# Reading a minibinder interface with dUTP diphosphatase

The target is dUTP diphosphatase from Eubacteriales.

Target sequence: MKEIEVAVEICREGAKLPEYQNEWDSGMDVCAAEDVIIRPNETVIVPTGLKLAIPPGYEIQVRPRSGITLRTPLRISNSPGTIDAGYRDEVGIIITNTSAETGDSTEYYTVDSLGNKQGIYLIRKGDRIAQLVLQEVPRMRLKVVDSVAGIGTNRGGGFGSTGVNEREAKI

Starting binder sequence: RELTAEEFRALKRYFEDRFGLELLRDPRDGKLLLVAPDGEVYPFDPRSVYEYYYKYRRNPRMRRELEALARRYRRRRRR

A model of the two together, with the target as the first chain:
């Protein structure tokens, strides 16, 4: 398996390194570095305590963990989030709580809650809240042309196809 | 033992009215959470819930911690 070195700086006390949970996992689980409250319809940045030096030619995508997505109203708002090779600031996970407003202001839930509970959520320091997936990314060099229709295979037609006679073809 | 609904409501009123801190409860295990106006959180273990509920007003250490926390937000509330 090909491995790419990514330098990591821990910039908050007690922050955890991301880890692959299983041998063939595509992403490393990343943890929250602080406790964060997220109210219904609120979007917050959850700090990770990590700064990364991703080598040129690569990016890291911030992707959701399926269990959190299945069992809670928490969503990574910009999934897949992109961490560019030149980014040197702390990695933050942008999470929206998509709960319906419940009217119950006495309870809170966590990522361990089951049954898609609606309401106020606490992300705790150490909770595994996303995964980081390293991707190889070539750079585009654009070539401006007058038309792309003659380049490669042109499927034709768009929403109308050319017909074989005037009544069928000219709609 | 867990707080009754009435005990919890009294405690919630106390923290919110006196210190401006929102009190929440995890319905699964009864853990308590204080939330400051800026969203900062202060979880605590209600291991001795009876003593904690009935003595918190007379607990000098707890009072000092809550007052220090409240001072952090006093300027926002005095406008």
């Amino acid at each position: 398996m090909k491995e790419i070195e990514v330098a990591v700086e821990i910039c908050r006390e007690g922050a955890k390194l991301p880890e692959y949970q299983n041998e063939w996992d595509s992403g490393m689980d990343v943890c929250a570095a602080e406790d964060v409250i997220i109210r219904p319809n609120e979007t917050v940045i959850v700090p990770t305590g990590l700064k990364l030096a991703i080598p040129p030619g690569y990016e890291i995508q911030v992707r959701p963990r399926s269990g959190i997505t299945l069992r809670t109203p928490l969503r990574i708002s910009n999934s897949p989030g992109t961490i560019d090779a030149g980014y040197r600031d702390e990695v933050g996970i942008i999470i929206t709580n998509t709960s319906a407003e419940t009217g119950d202001s006495t309870e809170y839930y966590t990522v361990d809650s089951l049954g898609n509970k609606q309401g106020i959520y606490l992300i705790r320091k150490g909770d595994r809240i996303a995964q980081l997936v390293l991707q190889e990314v070539p750079r585009m060099r654009l070539k401006v042309v007058d038309s792309v229709a003659g380049i490669g295979t042109n499927r034709g037609g768009g929403f109308g196809s050319t017909g074989v006679n005037e009544r069928e073809a000219k709609i | 033992r867990e707080l009754t609904a009435e005990e919890f409501r009294a405690l919630k009123r106390y923290f919110e009215d006196r210190f401006g801190l929102e009190l929440l409860r995890d319905p699964r295990d009864g853990k308590l959470l204080l939330v400051a106006p800026d969203g900062e959180v202060y979880p605590f273990d209600p291991r001795s819930v009876y003593e904690y509920y009935y003595k918190y007003r007379r607990n000098p250490r707890m009072r000092r911690e809550l007052e220090a926390l409240a001072r952090r937000y006093r300027r926002r509330r005095r406008r």

All structures and binding effects here are computational predictions, not experimental measurements.

## Leucine at 12, alanine at 41

Q: Binder Lys12, in the first helix, touches target Thr106 and hydrogen-bonds to the Ser105 backbone. Binder Val41, in the third strand, meets target Asp35, Ile37 and Leu122. What happens with leucine in place of Lys12 and alanine in place of Val41?

A: Predicted binding is much weaker. Leu12 keeps only Thr106, Ala41 just grazes Ile37 and Leu122, and binder Arg28 stops resting against target Asp112. Reduced packing may contribute, but neither substitution is isolated.

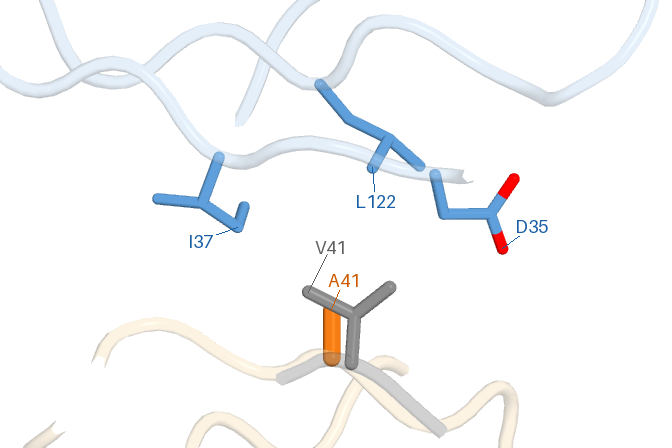
Alanine in place of Val41 near target Asp35, Ile37 and Leu122, with the old side chain gray, the new one orange and target residues blue. Here and below, any dashes link polar atoms that lie close in one sampled model; some don't hold up in repeat predictions, and the text doesn't count them.

## Aspartate at 33, alanine at 41

Q: Binder Leu33, in the second strand, lies against target Ile37, Tyr108 and Leu122, sharing two partners with Val41. How does aspartate in place of Leu33 fare, with alanine in place of Val41?

A: The variant underperforms heavily in silico and has no reliably modelled position on the target. A charge beside this hydrophobic patch is plausibly costly, though Ala41 may also matter.

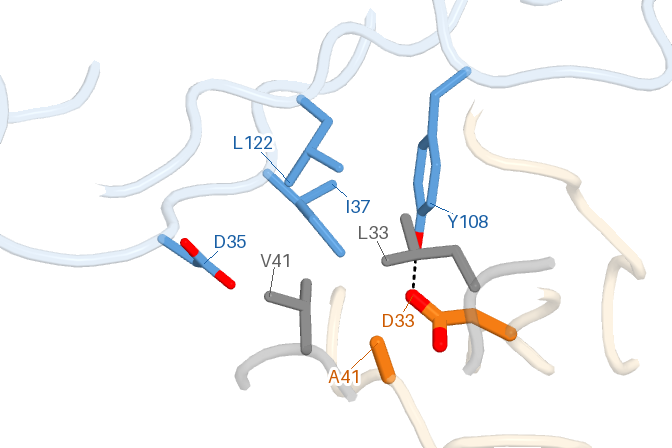
The Asp33 and Ala41 substitutions near target Asp35, Ile37, Tyr108 and Leu122.

## Isoleucine at 8 and 23, phenylalanine at 33

Q: Binder Phe8, in the first helix, rests on target Thr106, which the first strand's Leu23 only brushes. What about isoleucine in place of both, plus phenylalanine in place of Leu33 at the hydrophobic patch?

A: The modelled interaction gets far weaker, and the binder's placement is again uncertain. Phe33 might crowd the patch, but any of the three could be responsible.

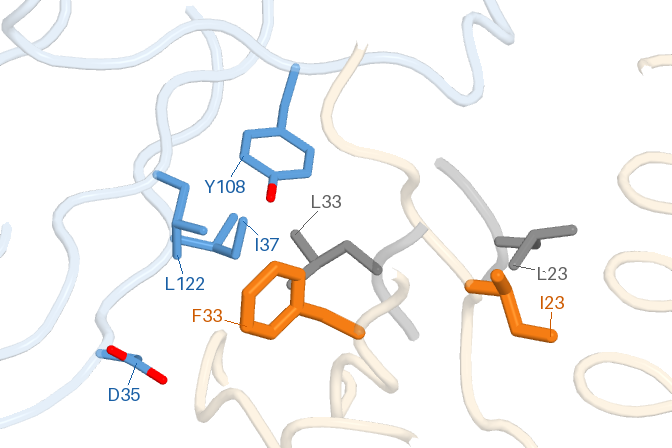
The Phe33 and Ile23 substitutions, with target Asp35, Ile37, Tyr108 and Leu122.

## Asparagine at 26, glutamate at 28

Q: Binder Asp26, in the first strand, contacts target Tyr108. Arg28, in the following loop, touches target Asp112 and hydrogen-bonds to its backbone. What follows from asparagine in place of Asp26 and glutamate in place of Arg28?

A: Predicted binding is stronger, and this variant becomes the parent sequence. Asn26 retains Tyr108, while Glu28 shifts to target Ser113. The loop may settle more comfortably there, although the credit belongs to the pair.

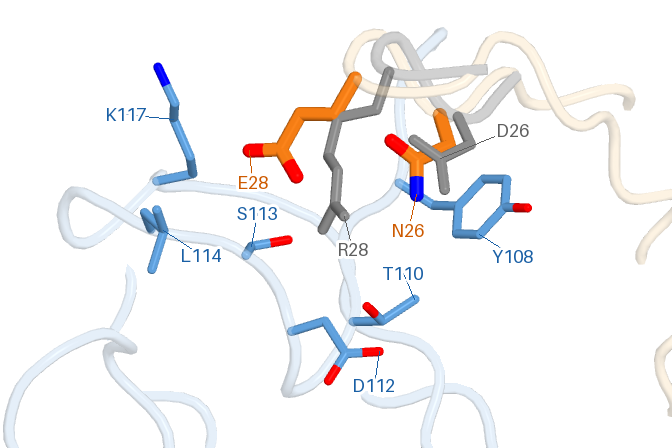
The Glu28 and Asn26 substitutions near target Tyr108, Asp112 and Ser113.

## Arginine at 12, leucine at 43 and 56

Q: Binder Lys12 now touches only target Thr106. Pro43 in the third strand and Tyr56 in the second helix have no lasting target partners. What does arginine in place of Lys12 do, with leucine in place of both Pro43 and Tyr56?

A: The combination is predicted to boost binding, and all three are carried forward. Arg12 stays on Thr106, Leu43 skims target Tyr108 and Leu122, and Leu56 stays clear. These small contact changes leave the gain largely unexplained.

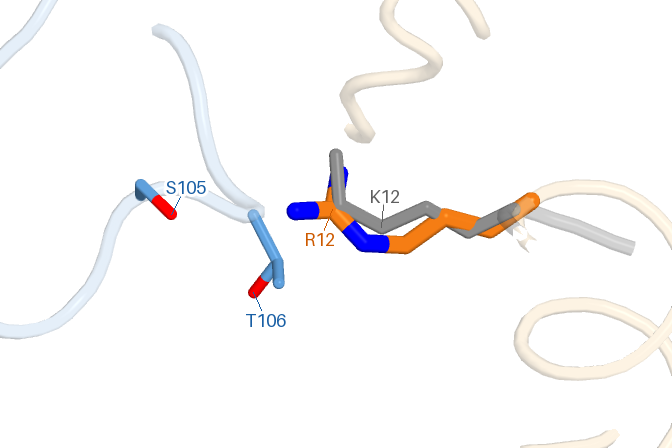
Arginine in place of Lys12 beside target Ser105 and Thr106.

## Aspartate at 31, alanine at 33

Q: In the binder's second strand, Lys31 grazes target Tyr108, and Leu33 now contacts Tyr108 and Leu122. How do aspartate in place of Lys31 and alanine in place of Leu33 compare?

A: This variant outperforms in silico and becomes the parent sequence. Asp31 still grazes Tyr108, and Ala33 keeps Tyr108 but releases Leu122. Binder Glu28 gains a hydrogen bond to target Ser113, and binder Leu43 reaches target Asp35. A smaller residue at 33 may let the sheet seat differently, though Asp31 could contribute too.

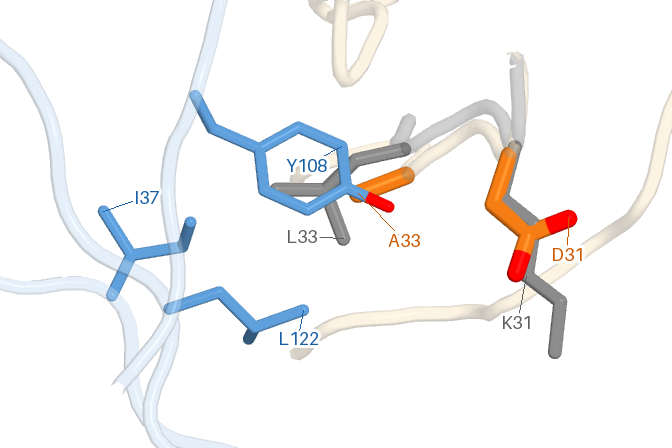
The Ala33 and Asp31 substitutions near target Ile37, Tyr108 and Leu122.

## Isoleucine at 41, glutamate at 52

Q: Binder Val41 now rests only on target Asp35, and Tyr52, in the second helix, makes no steady target contact. What comes of isoleucine in place of Val41 and glutamate in place of Tyr52?

A: Predicted binding is much weaker. Yet Ile41 adds target Val36, Ile37 and Leu122, and Glu52 stays off the target, so the contacts do not explain the drop.

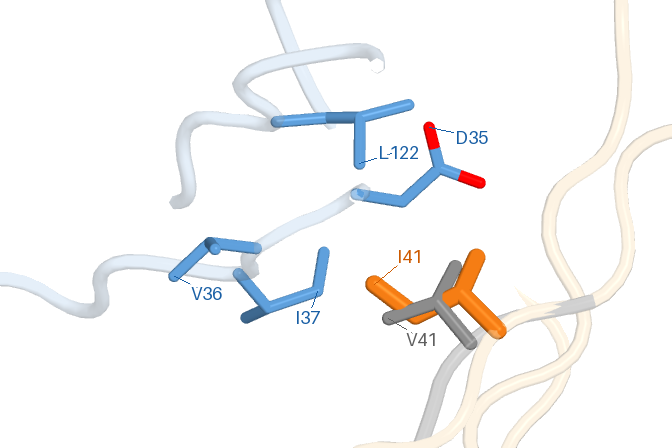
Isoleucine in place of Val41 among target Asp35, Val36, Ile37 and Leu122.

## Isoleucine at 41, alanine at 76

Q: Binder Arg76, in the third helix, has no regular target partner. What if alanine in place of Arg76 accompanies isoleucine in place of Val41, which touches target Asp35?

A: The modelled interaction is essentially unchanged, and the parent sequence stays. Ile41 makes the same added contacts, while Ala76 makes none. Isoleucine thus seems tolerated, pointing to Glu52 as the previous variant's problem, perhaps through the binder's own fold.

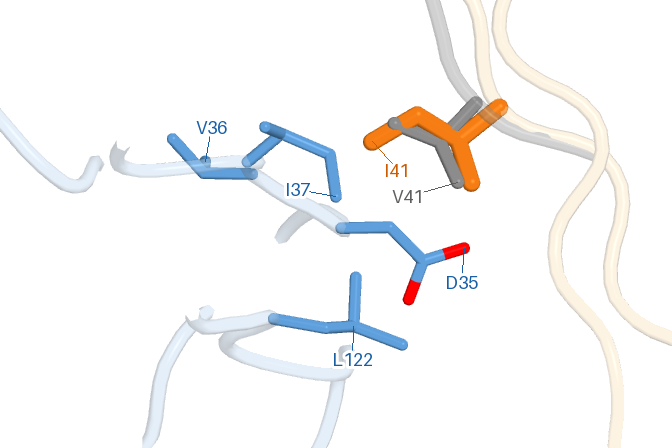
The Ile41 substitution with target Asp35, Val36, Ile37 and Leu122.

## Asparagine at 27, tryptophan at 32

Q: Binder Pro27, in the loop, lies against target Glu107 and Tyr109, while the second strand's Leu32 brushes target Tyr108. What results from asparagine in place of Pro27 and tryptophan in place of Leu32?

A: The pair is predicted to diminish binding. Asn27 hydrogen-bonds to Glu107 but leaves Tyr109, and Trp32 adds no contact. Proline's rigid ring may be worth more here than a hydrogen bond.

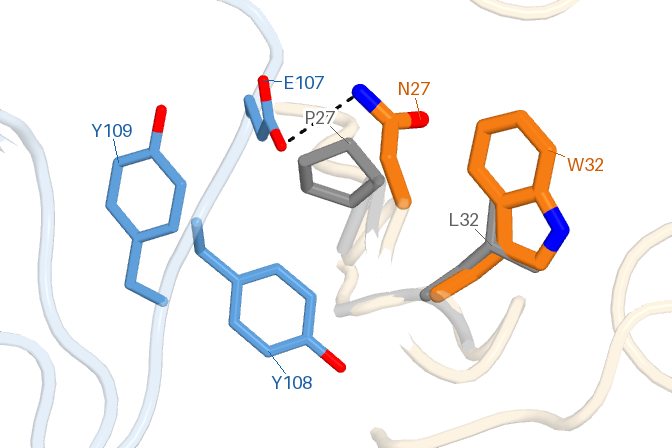
The Asn27 and Trp32 substitutions near target Glu107, Tyr108 and Tyr109.

## Asparagine at 25, valine at 28

Q: Binder Arg25, in the first strand, forms backbone hydrogen bonds with the backbone of target Thr106 and Tyr108. Binder Glu28 touches target Tyr109 and hydrogen-bonds to Ser113. How do asparagine in place of Arg25 and valine in place of Glu28 perform?

A: The modelled interaction gets much weaker. Asn25 preserves the backbone pairing and adds a bond to Thr106, but Val28 loses both partners. Valine's short, nonpolar side chain probably cannot anchor the loop, though Asn25 may share the cost.

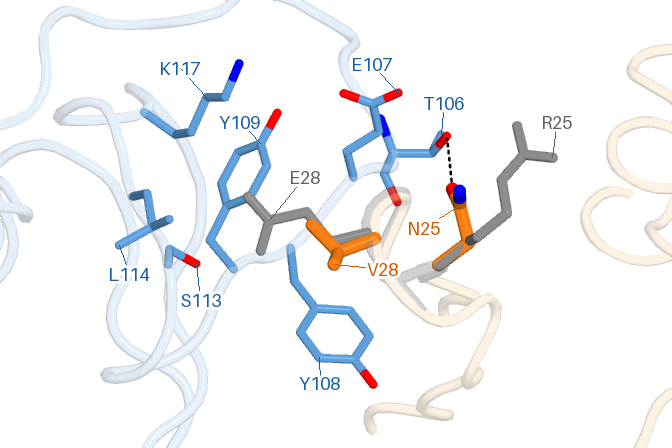
The Asn25 and Val28 substitutions near target Thr106, Tyr108, Tyr109 and Ser113.

## Methionine at 8, tyrosine at 22

Q: Binder Phe8 contacts target Thr106, and Glu22, in the first strand, forms a salt bridge with target Arg39. What is the effect of methionine in place of Phe8 and tyrosine in place of Glu22?

A: Predicted binding is weaker. Neither new residue holds a target contact, although binder Val41 picks up target Leu122. Losing the ring's packing, the charge pairing or both probably accounts for it.

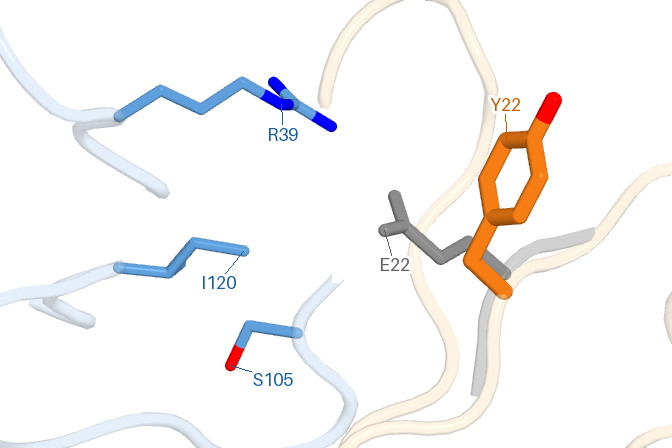
Tyrosine in place of Glu22 near target Arg39, Ser105 and Ile120.

## Tyrosine at 8, glutamate at 25

Q: Binder Phe8 and Arg25 both meet target Thr106, and Arg25 also pairs with the Tyr108 backbone. What about tyrosine in place of Phe8 and glutamate in place of Arg25?

A: The variant underperforms in silico. Tyr8 adds hydrogen bonds to Thr106 and Glu25 keeps the pairing, but binder Glu28 loses its bond to target Ser113. Added negative charge near target Glu107 could be unfavorable.

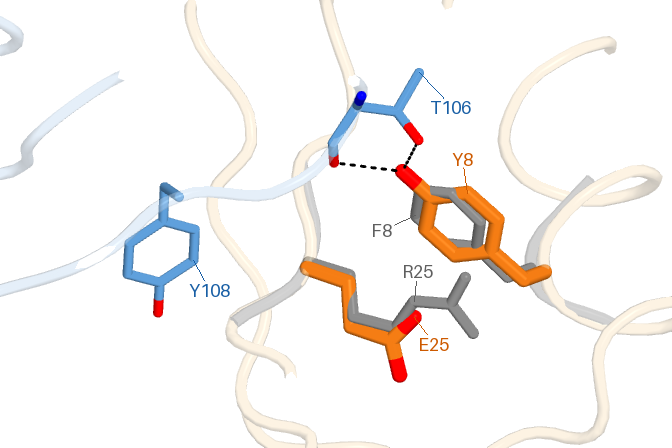
The Glu25 and Tyr8 substitutions beside target Thr106 and Tyr108.

## Methionine at 24, glycine at 25

Q: Binder Leu24 nestles against target Thr106, Tyr108 and Ile120, next to the backbone pairing of Arg25. What happens with methionine in place of Leu24 and glycine in place of Arg25?

A: These substitutions are predicted to diminish binding sharply. Both positions keep their contacts, while binder Val41 and Leu43 gain target Leu122 and Arg124, respectively. Contacts do not explain the loss, but flexible glycine may destabilize the strand.

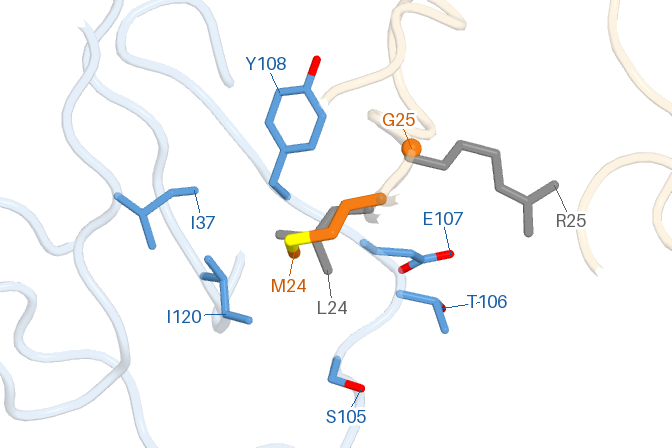
The Met24 and Gly25 substitutions near target Thr106, Tyr108 and Ile120.

## Aspartate at 22, phenylalanine at 32

Q: Binder Glu22 pairs with target Arg39, and binder Leu32 skims target Tyr108. How do aspartate in place of Glu22 and phenylalanine in place of Leu32 fare?

A: The modelled interaction gets weaker. Asp22 only grazes Arg39, Phe32 gains nothing, and binder Val41 adds target Leu122. Aspartate keeps the charge but appears too short for the salt bridge.

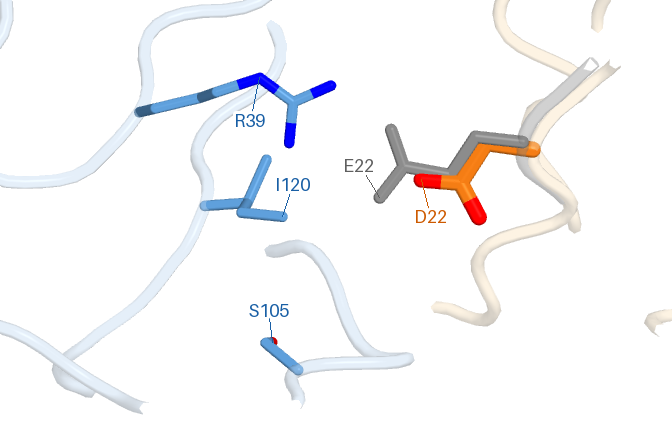
Aspartate in place of Glu22 near target Arg39, Ser105 and Ile120.

## Aspartate at 26, arginine at 31, glutamate at 71

Q: Binder Asn26 touches target Tyr108, Asp31 brushes it, and Arg71 in the third helix has no steady target contact. What follows from aspartate in place of Asn26, arginine in place of Asp31 and glutamate in place of Arg71?

A: Predicted binding is far weaker. These positions contact the target as before, and binder Val41 gains target Leu122, but binder Glu28 leaves target Ser113. The altered charges may reshape the loop.

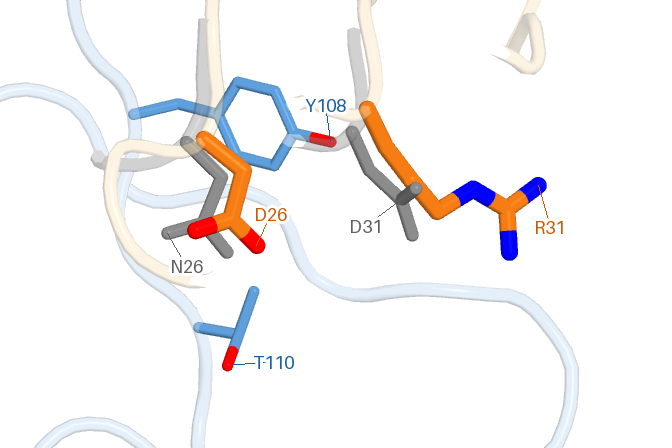
The Asp26 and Arg31 substitutions near target Tyr108 and Thr110.

## Phenylalanine at 27, isoleucine at 33

Q: Binder Pro27 contacts target Glu107 and Tyr109, and binder Ala33 contacts target Tyr108. What do phenylalanine in place of Pro27 and isoleucine in place of Ala33 bring?

A: The variant underperforms by a wide margin in silico. Phe27 adds target Lys117 and a backbone bond with Tyr108, while Ile33 and binder Val41 reach target Leu122. However, binder Glu28 leaves target Ser113, and binder Leu43 leaves target Asp35. The extra bulk may shift the binder.

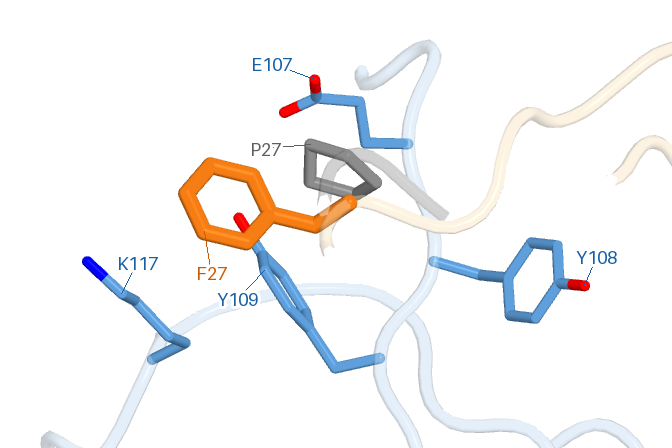
Phenylalanine in place of Pro27 near target Glu107, Tyr108, Tyr109 and Lys117.

## The best design and its interface

The best design carries Arg12, Asn26, Glu28, Asp31, Ala33, Leu43 and Leu56. Its predicted binding is much stronger than the starting binder's, and its interface is modelled with confidence.

Final binder sequence: RELTAEEFRALRRYFEDRFGLELLRNPEDGDLALVAPDGEVYLFDPRSVYEYYYKLRRNPRMRRELEALARRYRRRRRR

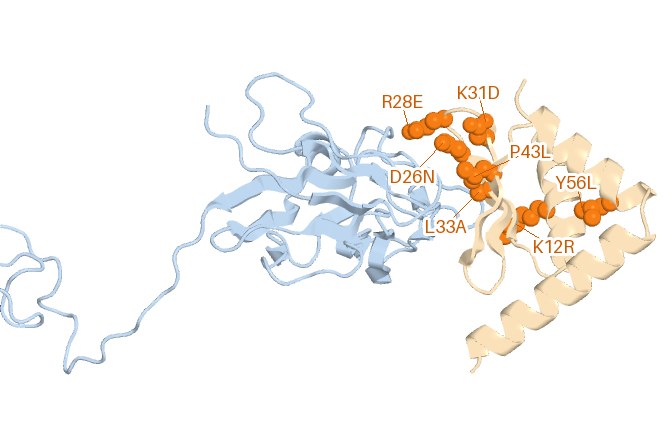
The whole final complex, with the target pale blue, the binder pale orange and side chains that differ from the start as orange spheres.

Because substitutions came in groups, individual preferences are inferences. The predictions favor a binder strand paired with target Thr106 and Tyr108 through Arg25, flanked by hydrophobic Leu24 and neutral Asn26. Binder Phe8 and Arg12 cover Thr106, while a long acidic side chain at 22 reaches target Arg39. In the binder's loop, they favor rigid Pro27 against target Glu107 and Tyr109, and Glu28 bonded to target Ser113.

Across the binder's sheet, they favor small Ala33 alongside Asp31, Val35 against target Ile37, and valine or isoleucine at 41 with Leu43 near target Asp35. They disfavor charge or extra bulk at binder position 33, alanine at 41, aromatics at 32, replacing Arg25 or Pro27, and glutamate at 52, even where a variant adds contacts.